The target was a condensation domain-containing protein from Serratia marcescens.

Target sequence: MSAYSLTTVQQAVWLDQSLNPDIPLYNVGCLWRVEREISLPLFQEAIRQIQQQHDALQTTLKETPQGITQETCDRAYIDLHYHDFSQRQDAISLAETHLRSQFLQPYSLYDSLLWRCHLAKVSGSSTLWLLASHHLIADGTSISLLSKMIMERYKQLKAGIKNEAPARVTKTSSLAIAPISSLHATSAIVISG

Starting binder sequence: MLEELLKAAGFDPDEDDDDYTVYLWAVNKKGELVQLANLSTGTGYYDDEDRREAWRRAFNPRR

Computed backbone of the complex, before any changes:
């Protein structure tokens, strides 16, 4: 387990979020609508394997007397949060509303993982799922790429391919850290337009 | 233009044989959900009224 100081960019994000702890200002996520049923055990396994390959998905923050640090936890675990809306009237709308609500939940910045995964069954042939994180560990490009990796690994497992990729864990978490100005500027442009 | 962000992350709708739509979500300064990008394979999931209605509701959490 390694501990590191926050980068300069991470420190700015951390300070801004700390000043507004109940606002999900730096949440980012990738929502999928997939026209297939998803096997929960295989999807959970795909998530586990992708988490093991990426330091950002194992990272927690800690307060110390010397300041805020980030460290990886090899035994970090997230549960896949599952809800079945398939027997409900307006299942699509209910599932989207649920996942949107989950996306907007603020993160606890310390001593917990900074990402979540939710899956909602809409029908026997349609699924919504969300990969969401705090921007301290992933930007929009990174979260999109991670979600694609999870889905690709799931498809491999579904096809019976158990060959795990070599560990590509980096201590610097290059997928996790991007200039917040790029995501913030994109959000502002979309909103102002 | 919205698809460009997802294509930079490696999505290729012309090469994928699955039927899906992907949305990139963030939050603005007011605490509201913003869609930064989307990309669909095939015909696109939001070309009918029921899906467009559900999307409008998801994008505007308050009236």
């Amino acid at each position: 387990m390694s501990a590191y100081s926050l980068t300069t960019v991470q420190q700015a994000v951390w300070l801004d979020q700390s000043l507004n702890p109940d606002i999900p200002l730096y949440n980012v996520g990738c929502l999928w609508r997939v026209e297939r049923e998803i096997s929960l055990p295989l999807f959970q396994e795909a998530i586990r394997q992708i988490q093991q390959q990426h330091d950002a998905l194992q990272t927690t923050l800690k307060e110390t007397p010397q300041g805020i640090t980030q460290e990886t936890c090899d035994r970090a675990y997230i549960d896949l949060h599952y809800h079945d809306f398939s027997q409900r009237q307006d299942a699509i709308s209910l599932a989207e509303t649920h996942l949107r609500s989950q996306f907007l939940q603020p993160y606890s910045l310390y001593d917990s993982l900074l990402w979540r995964c939710h899956l909602a069954k809409v029908s026997g042939s349609s699924t919504l799922w969300l990969l969401a994180s705090h921007h301290l560990i992933a930007d929009g490009t990174s979260i999109s790429l991670l979600s694609k990796m999870i889905m690709e690994r799931y498809k491999q497992l579904k096809a019976g391919i158990k060959n795990e990729a070599p560990a590509r864990v980096t201590k610097t978490s290059s997928l996790a850290i991007a200039p917040i100005s790029s995501l913030h500027a994109t959000s502002a442009i979309v909103i102002s337009g | 233009m919205l698809e460009e962000l997802l294509k930079a992350a490696g999505f290729d709708p012309d090469e994928d044989d699955d039927d899906y739509t992907v949305y990139l979500w963030a939050v603005n300064k007011k605490g509201e959900l913003v869609q930064l990008a989307n990309l669909s394979t095939g015909t696109g999931y939001y070309d009918d009224e029921d899906r467009r209605e559900a999307w409008r509701r998801a994008f505007n959490p308050r009236r």

All structures and outcomes described here were predicted rather than measured, and real binding may differ.

## Step 1

Ala9Met in the binder's first helix and Ala26Ile in its first strand left predicted binding about the same, so the starting design remained the running best. The longer Met9 kept its contact with target Ser144 and also reached Thr141, while Ile26, like alanine, only grazed target Asn27 and Phe103. The binder shifted, trading contacts elsewhere without net benefit.

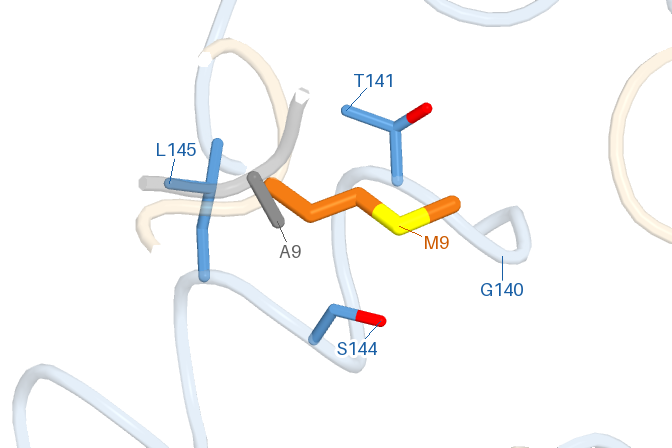
Ala9Met with target Gly140, Thr141, Ser144 and Leu145 (old side chain gray, new orange, target blue). Only one of the repeated predictions is pictured each time, with dashes for its possible hydrogen bonds; a bond that most other predictions lack is treated as absent in the text.

## Step 2

Tyr45Asp in the third strand, with Arg51Leu, Arg57Leu and Ala58Ile in the second helix, lowered predicted affinity. Tyr45 had rested against target Arg33 and Glu35, and the shorter aspartate made no lasting contact. As the binder moved, position 58 left target Glu96 for Gly140 and a backbone hydrogen bond to His135. Positions 51 and 57 stayed unengaged. Losing the aromatic packing may have contributed.

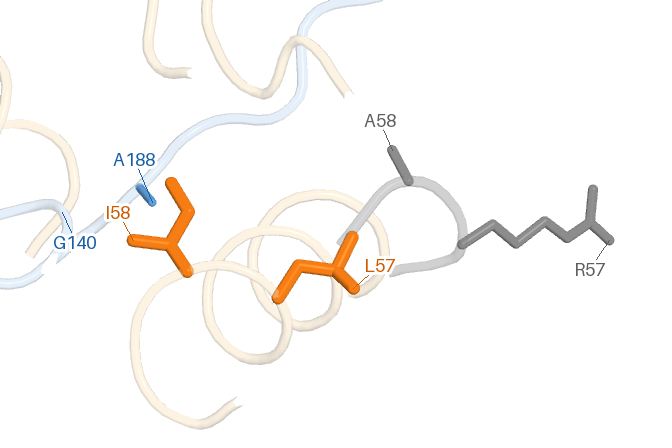
Ala58Ile and Arg57Leu near target Gly140 and Ala188, with the old binder superimposed on the new pose.

## Step 3

With Leu5Val in the first helix and Asn28Val in the first strand, the design was predicted to bind far worse, and it could not be placed reliably. Leu5 had made no stable contact and Asn28 had only brushed target Leu25, so the contacts did not explain the loss.

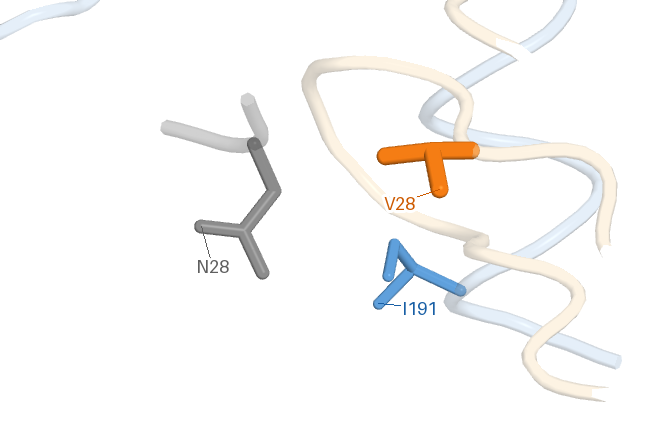
Asn28Val near target Ile191, with the variant superimposed on the earlier pose.

## Step 4

Asn28Phe and the second-strand substitution Leu33Tyr were predicted to be tolerated, without a gain. Neither ring engaged the target, so position 33 gave up its packing against target Arg100 and Phe103. New contacts in the shifted complex, including a salt bridge from binder Asp19 to target Arg36, may have compensated.

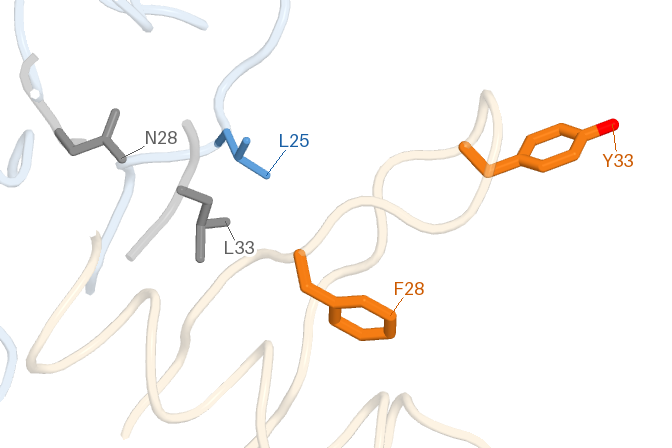
Leu33Tyr and Asn28Phe with target Leu25, the old binder overlaid on the new pose.

## Step 5

Leu24Asn and Val27Leu, both in the first strand, made predicted binding much weaker. Leu24 had lain against target Gly140, and Val27 against target Pro24, Leu25 and Phe103. No dependable complex emerged, perhaps because one nonpolar contact became polar while the other changed shape.

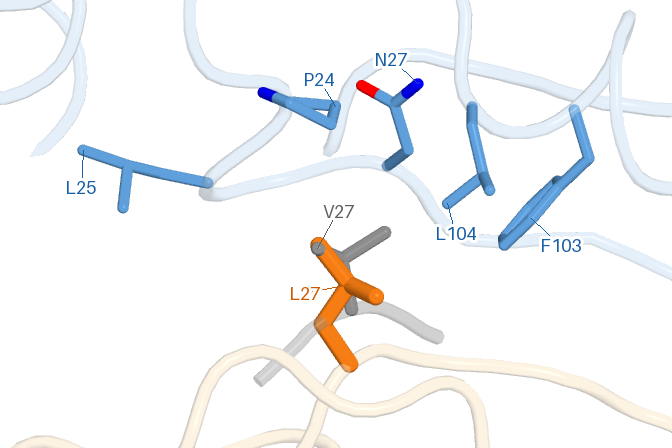
Val27Leu among target Pro24, Leu25, Asn27, Phe103 and Leu104.

## Step 6

Leu24Glu, paired with Gly31Asp in the second strand, was predicted to be severely damaging and left the binder's placement uncertain. Gly31 had skirted target Ile23, Pro24 and Leu104, so both substitutions brought charge into largely nonpolar surroundings, where shedding water would probably be costly.

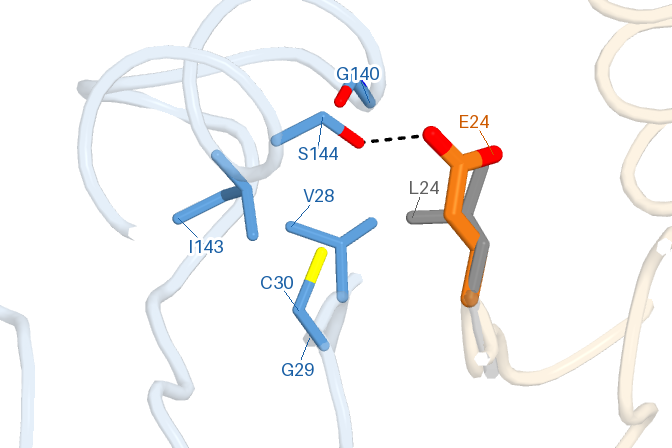
Leu24Glu with target Val28, Gly29, Cys30, Gly140, Ile143 and Ser144.

## Step 7

Predicted affinity was lower with Leu24Asp and Val27Ile. Ile27 kept valine's partners, but Asp24 lost the packing against target Gly140. The binder shifted, and its Ala9 and Phe11 parted from target Ser144, with Phe11 also leaving target Trp32. This suggested that position 24 disfavored polar groups, although it was not changed alone.

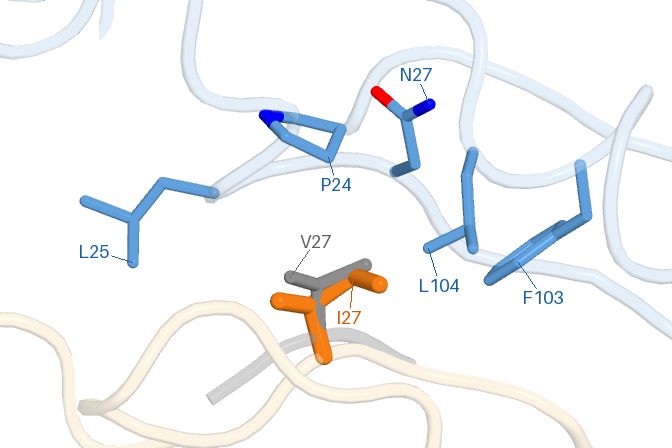
Val27Ile beside target Pro24, Leu25 and Phe103.

## Step 8

Thr21Ser, Ala26Gly, Glu53Asp and Asn60Ser together made little difference to predicted binding. In the first strand, Ser21 retained the hydrogen bond to target Arg33, which joined backbones rather than side chains, and Gly26 stayed marginal. Binder positions 53 and 60 had no lasting target partner before or after.

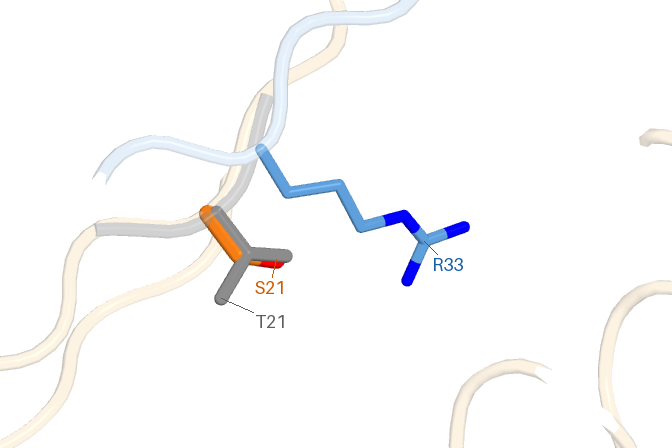
Thr21Ser opposite target Arg33.

## Step 9

The loop substitution Asp19Ala and Leu24Met were predicted to be neutral. Ala19 preserved the backbone hydrogen bond and packing with target Glu35, and Met24 still lay against target Gly140. Methionine's tolerance was consistent with a preference for nonpolar side chains there.

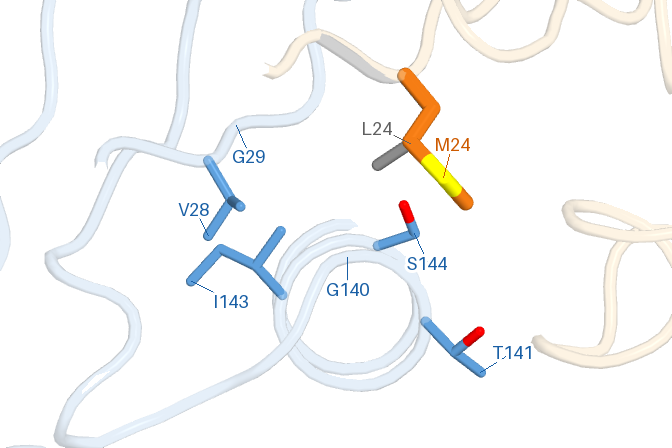
Leu24Met near target Val28, Gly29, Gly140 and Ile143.

## Step 10

Ala26Val and Asn60His left predicted affinity essentially unchanged. Val26 made only glancing contact with target Asn27, Val28 and Phe103, and His60, in a binder loop, found no regular partner. Neither added substantial packing.

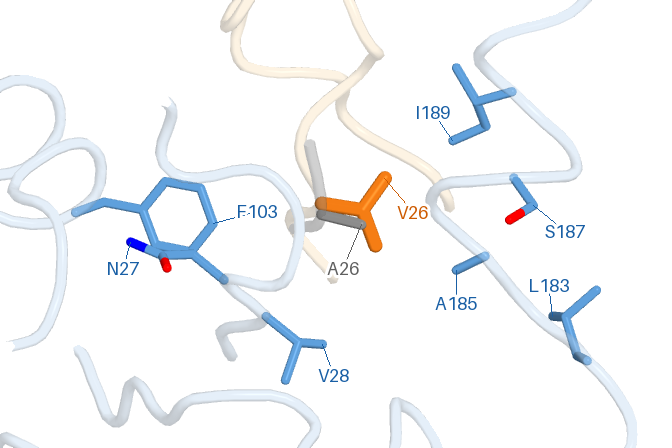
Ala26Val near target Asn27, Val28 and Phe103.

## Step 11

With Asp18Trp in a loop and Leu36Val in the second strand, the design was predicted to bind about as well as the running best. In a shifted complex, position 18 exchanged salt bridges to target Arg36 and Lys155 for broad packing on those residues and on Val34, Met151, Tyr154 and Lys158. The shorter Val36 lost target Ser187. Gains and losses may have cancelled.

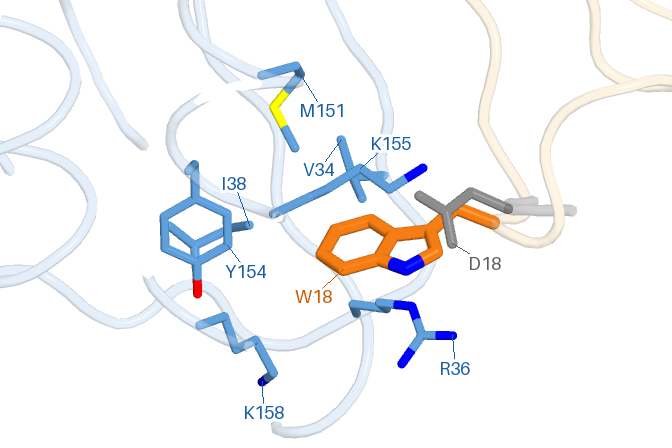
Asp18Trp with target Val34, Arg36, Met151, Tyr154, Lys155 and Lys158.

## Step 12

Leu36Val combined with Arg57Ile gave stronger predicted binding, and both substitutions entered the running best. Whereas Arg57 had been unengaged, Ile57 packed against target Leu25 and Tyr26 and hydrogen-bonded through its backbone to target His135. Val36 again lost target Ser187.

The binder also moved, bringing its Leu5 to target Thr141, Asp19 to target Arg36 and the Ala58 backbone to target His135, while its Asp16 and Asp18 lost their salt bridges. Better seating of the second helix was a plausible cause, though neither substitution was tested alone.

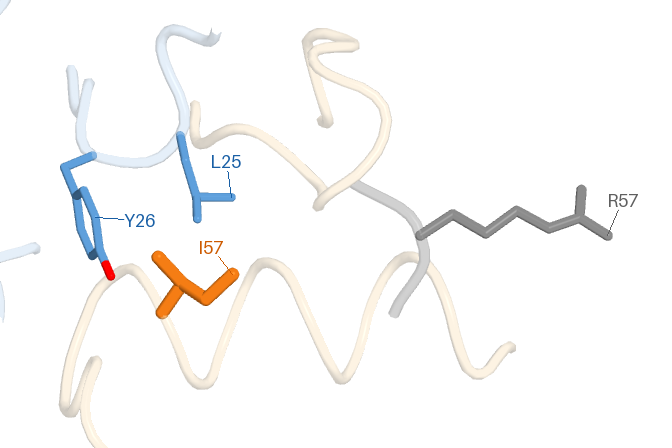
Arg57Ile beside target Leu25 and Tyr26, with the old binder superimposed on the new pose.

## Step 13

Gly10Glu, Leu24Gln, Val27Ala and Asn28Arg lowered predicted affinity sharply, and no reliable arrangement was found. Alanine would have offered less surface than Val27 to target Pro24, Leu25 and Phe103, and position 24 was again made polar. Binder Gly10, Leu24 and Asn28 had touched the target only lightly, and the cause could not be isolated.

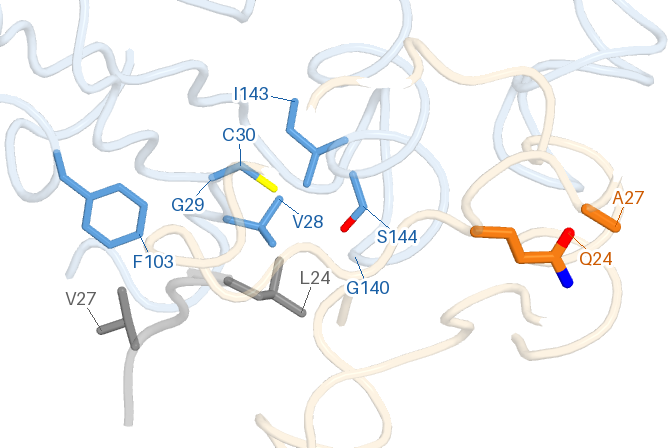
Leu24Gln and Val27Ala near target Gly29, Phe103 and Gly140, with the variant overlaid on the earlier pose.

## Step 14

Leu5Phe and the reversion Ile57Arg were predicted to be damaging. Phe5 reached target Gly140 as well as Thr141, but binder Ala9 lost target Ser144, possibly because the ring crowded the first helix. Arg57 kept the contacts with target Leu25 and His135 but lost Tyr26.

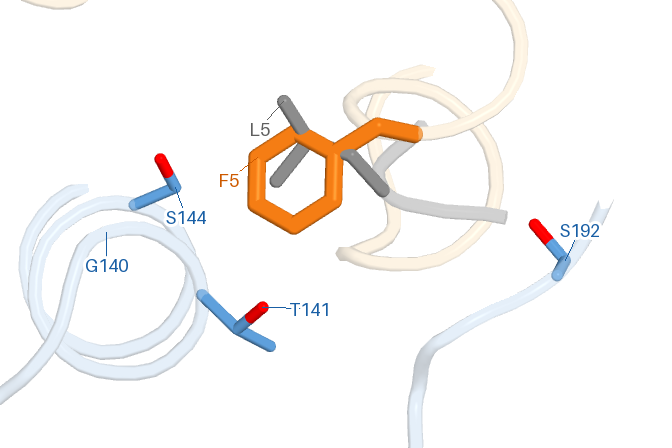
Leu5Phe with target Gly140, Thr141, Ser144 and Ser192.

## Step 15

Lys7Glu, Ala8Arg, Tyr20Ile and Ile57Arg were predicted to be advantageous, and all were carried forward. In the first helix, the long Arg8 side chain packed against target Thr141, which alanine had scarcely reached, while position 7 remained unengaged. In the first strand, Ile20 kept target Trp32 but released Val34.

Arg57 replaced isoleucine's packing with a hydrogen bond to the backbone of target Leu25 and kept its bond to target His135. Binder Asp17 also gained a salt bridge to target Arg36. The improvement could be credited only to the combination.

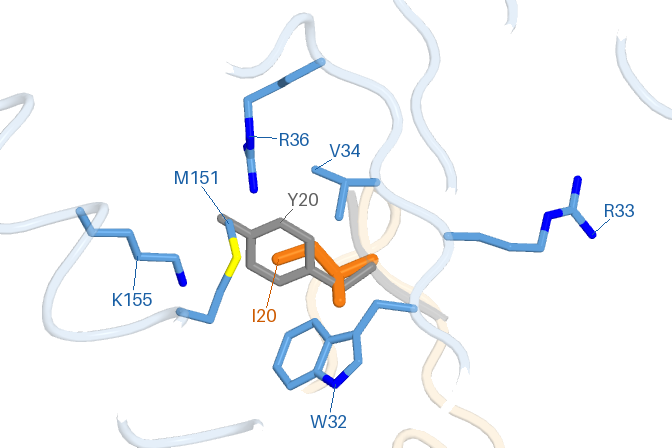
Tyr20Ile near target Trp32, Val34, Met151 and Lys155.

## Step 16

Predicted binding was weaker with Leu5Phe and Pro61Glu. Pro61, in the binder's terminal loop, had nestled against target Val13, Tyr26 and His135, whereas glutamate held none of them, plausibly because this patch suited a compact nonpolar ring. Phe5 still met target Thr141, but binder Phe59 no longer did, so either substitution could have contributed.

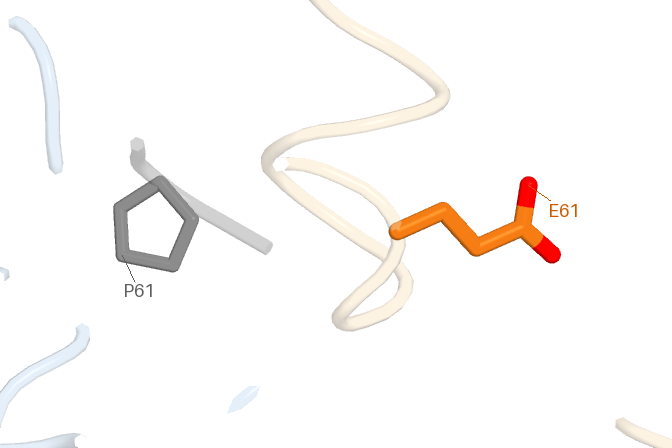
Pro61Glu with the old binder superimposed on the new pose and no target residue close enough to draw.

## Step 17

The design carrying Phe11Leu, Asp19Ser, Ala26Asn and Leu39Phe was predicted to bind far worse. Leu11 lost the ring's contacts with target Trp32, Ser144 and Lys148. Ser19 kept the backbone bond to target Glu35 but, being uncharged, lost the salt bridge to target Arg36. Asn26 remained peripheral and Phe39 was unengaged. The binder shifted and lost first-helix contacts, suggesting that Phe11 might have helped anchor that helix.

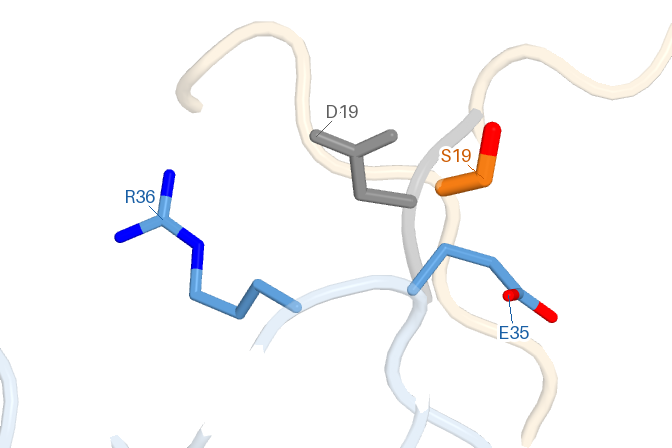
Asp19Ser beside target Glu35 and Arg36.

## Step 18

Ile20Met, Val27Glu, Lys30Arg and Gln35Phe gave much lower predicted affinity. Yet Met20 reached beyond target Trp32 to Val34, Arg36, Met151 and Lys155, Phe35 packed against target Arg100, and Glu27 hydrogen-bonded to the backbone of target Asn27. Arg30 was unengaged, and binder Leu33 lost target Leu104. Placing a carboxylate against target Phe103 and Leu104 may have outweighed the added contacts.

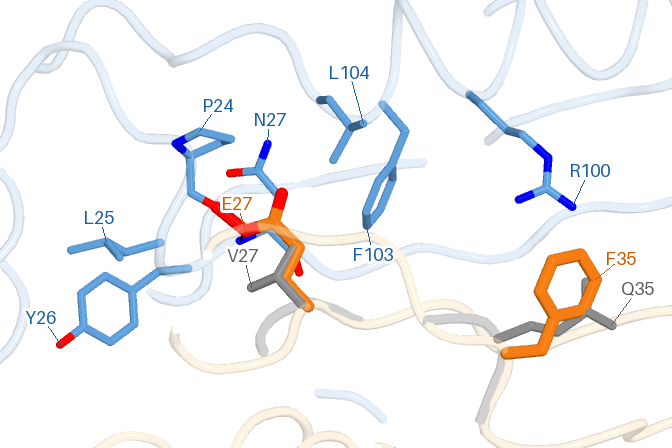
Val27Glu and Gln35Phe with target Pro24, Asn27, Arg100, Phe103 and Leu104.

## What the predictions favored

The best design came from step 15 and was predicted to bind far better than the start. It carried Lys7Glu, Ala8Arg, Tyr20Ile and Leu36Val, with position 57 restored to arginine.

Final binder sequence: MLEELLERAGFDPDEDDDDITVYLWAVNKKGELVQVANLSTGTGYYDDEDRREAWRRAFNPRR

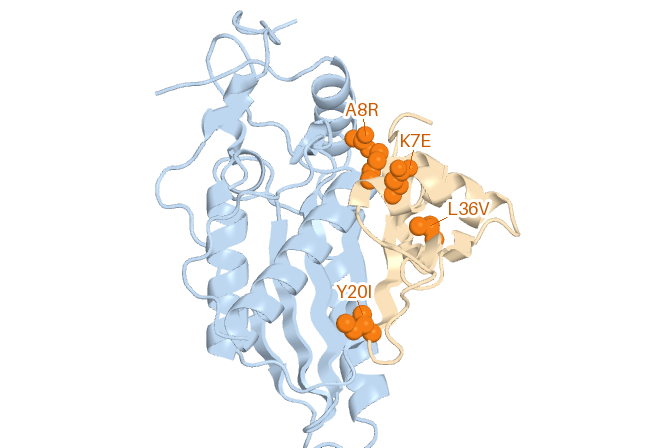
The final complex, with the target pale blue, the binder pale orange and side chains differing from the start as orange spheres.

The predictions favored a binder whose backbone at positions 19, 21, 23 and 25 paired with target Glu35, Arg33, Leu31 and Gly29. Hydrophobic side chains flanked this pairing: Phe11, Ile20 and Val22 against target Trp32, and Trp25, Val27 and Leu33 around target Phe103. Acidic residues at binder positions 17 and 19 complemented target Arg36. The first helix rested on target Thr141 and Ser144, the backbone at positions 57 and 58 bonded to target His135, and Pro61 covered target Val13 and Tyr26.

The predictions disfavored polar residues at binder position 24, replacement of Val27, phenylalanine at position 5, and loss of Phe11, Tyr45 or Pro61, although each was seen only alongside other substitutions. Overall, they favored preserving the strand pairing and surrounding it with closely fitting nonpolar side chains over simply adding bulk or contacts.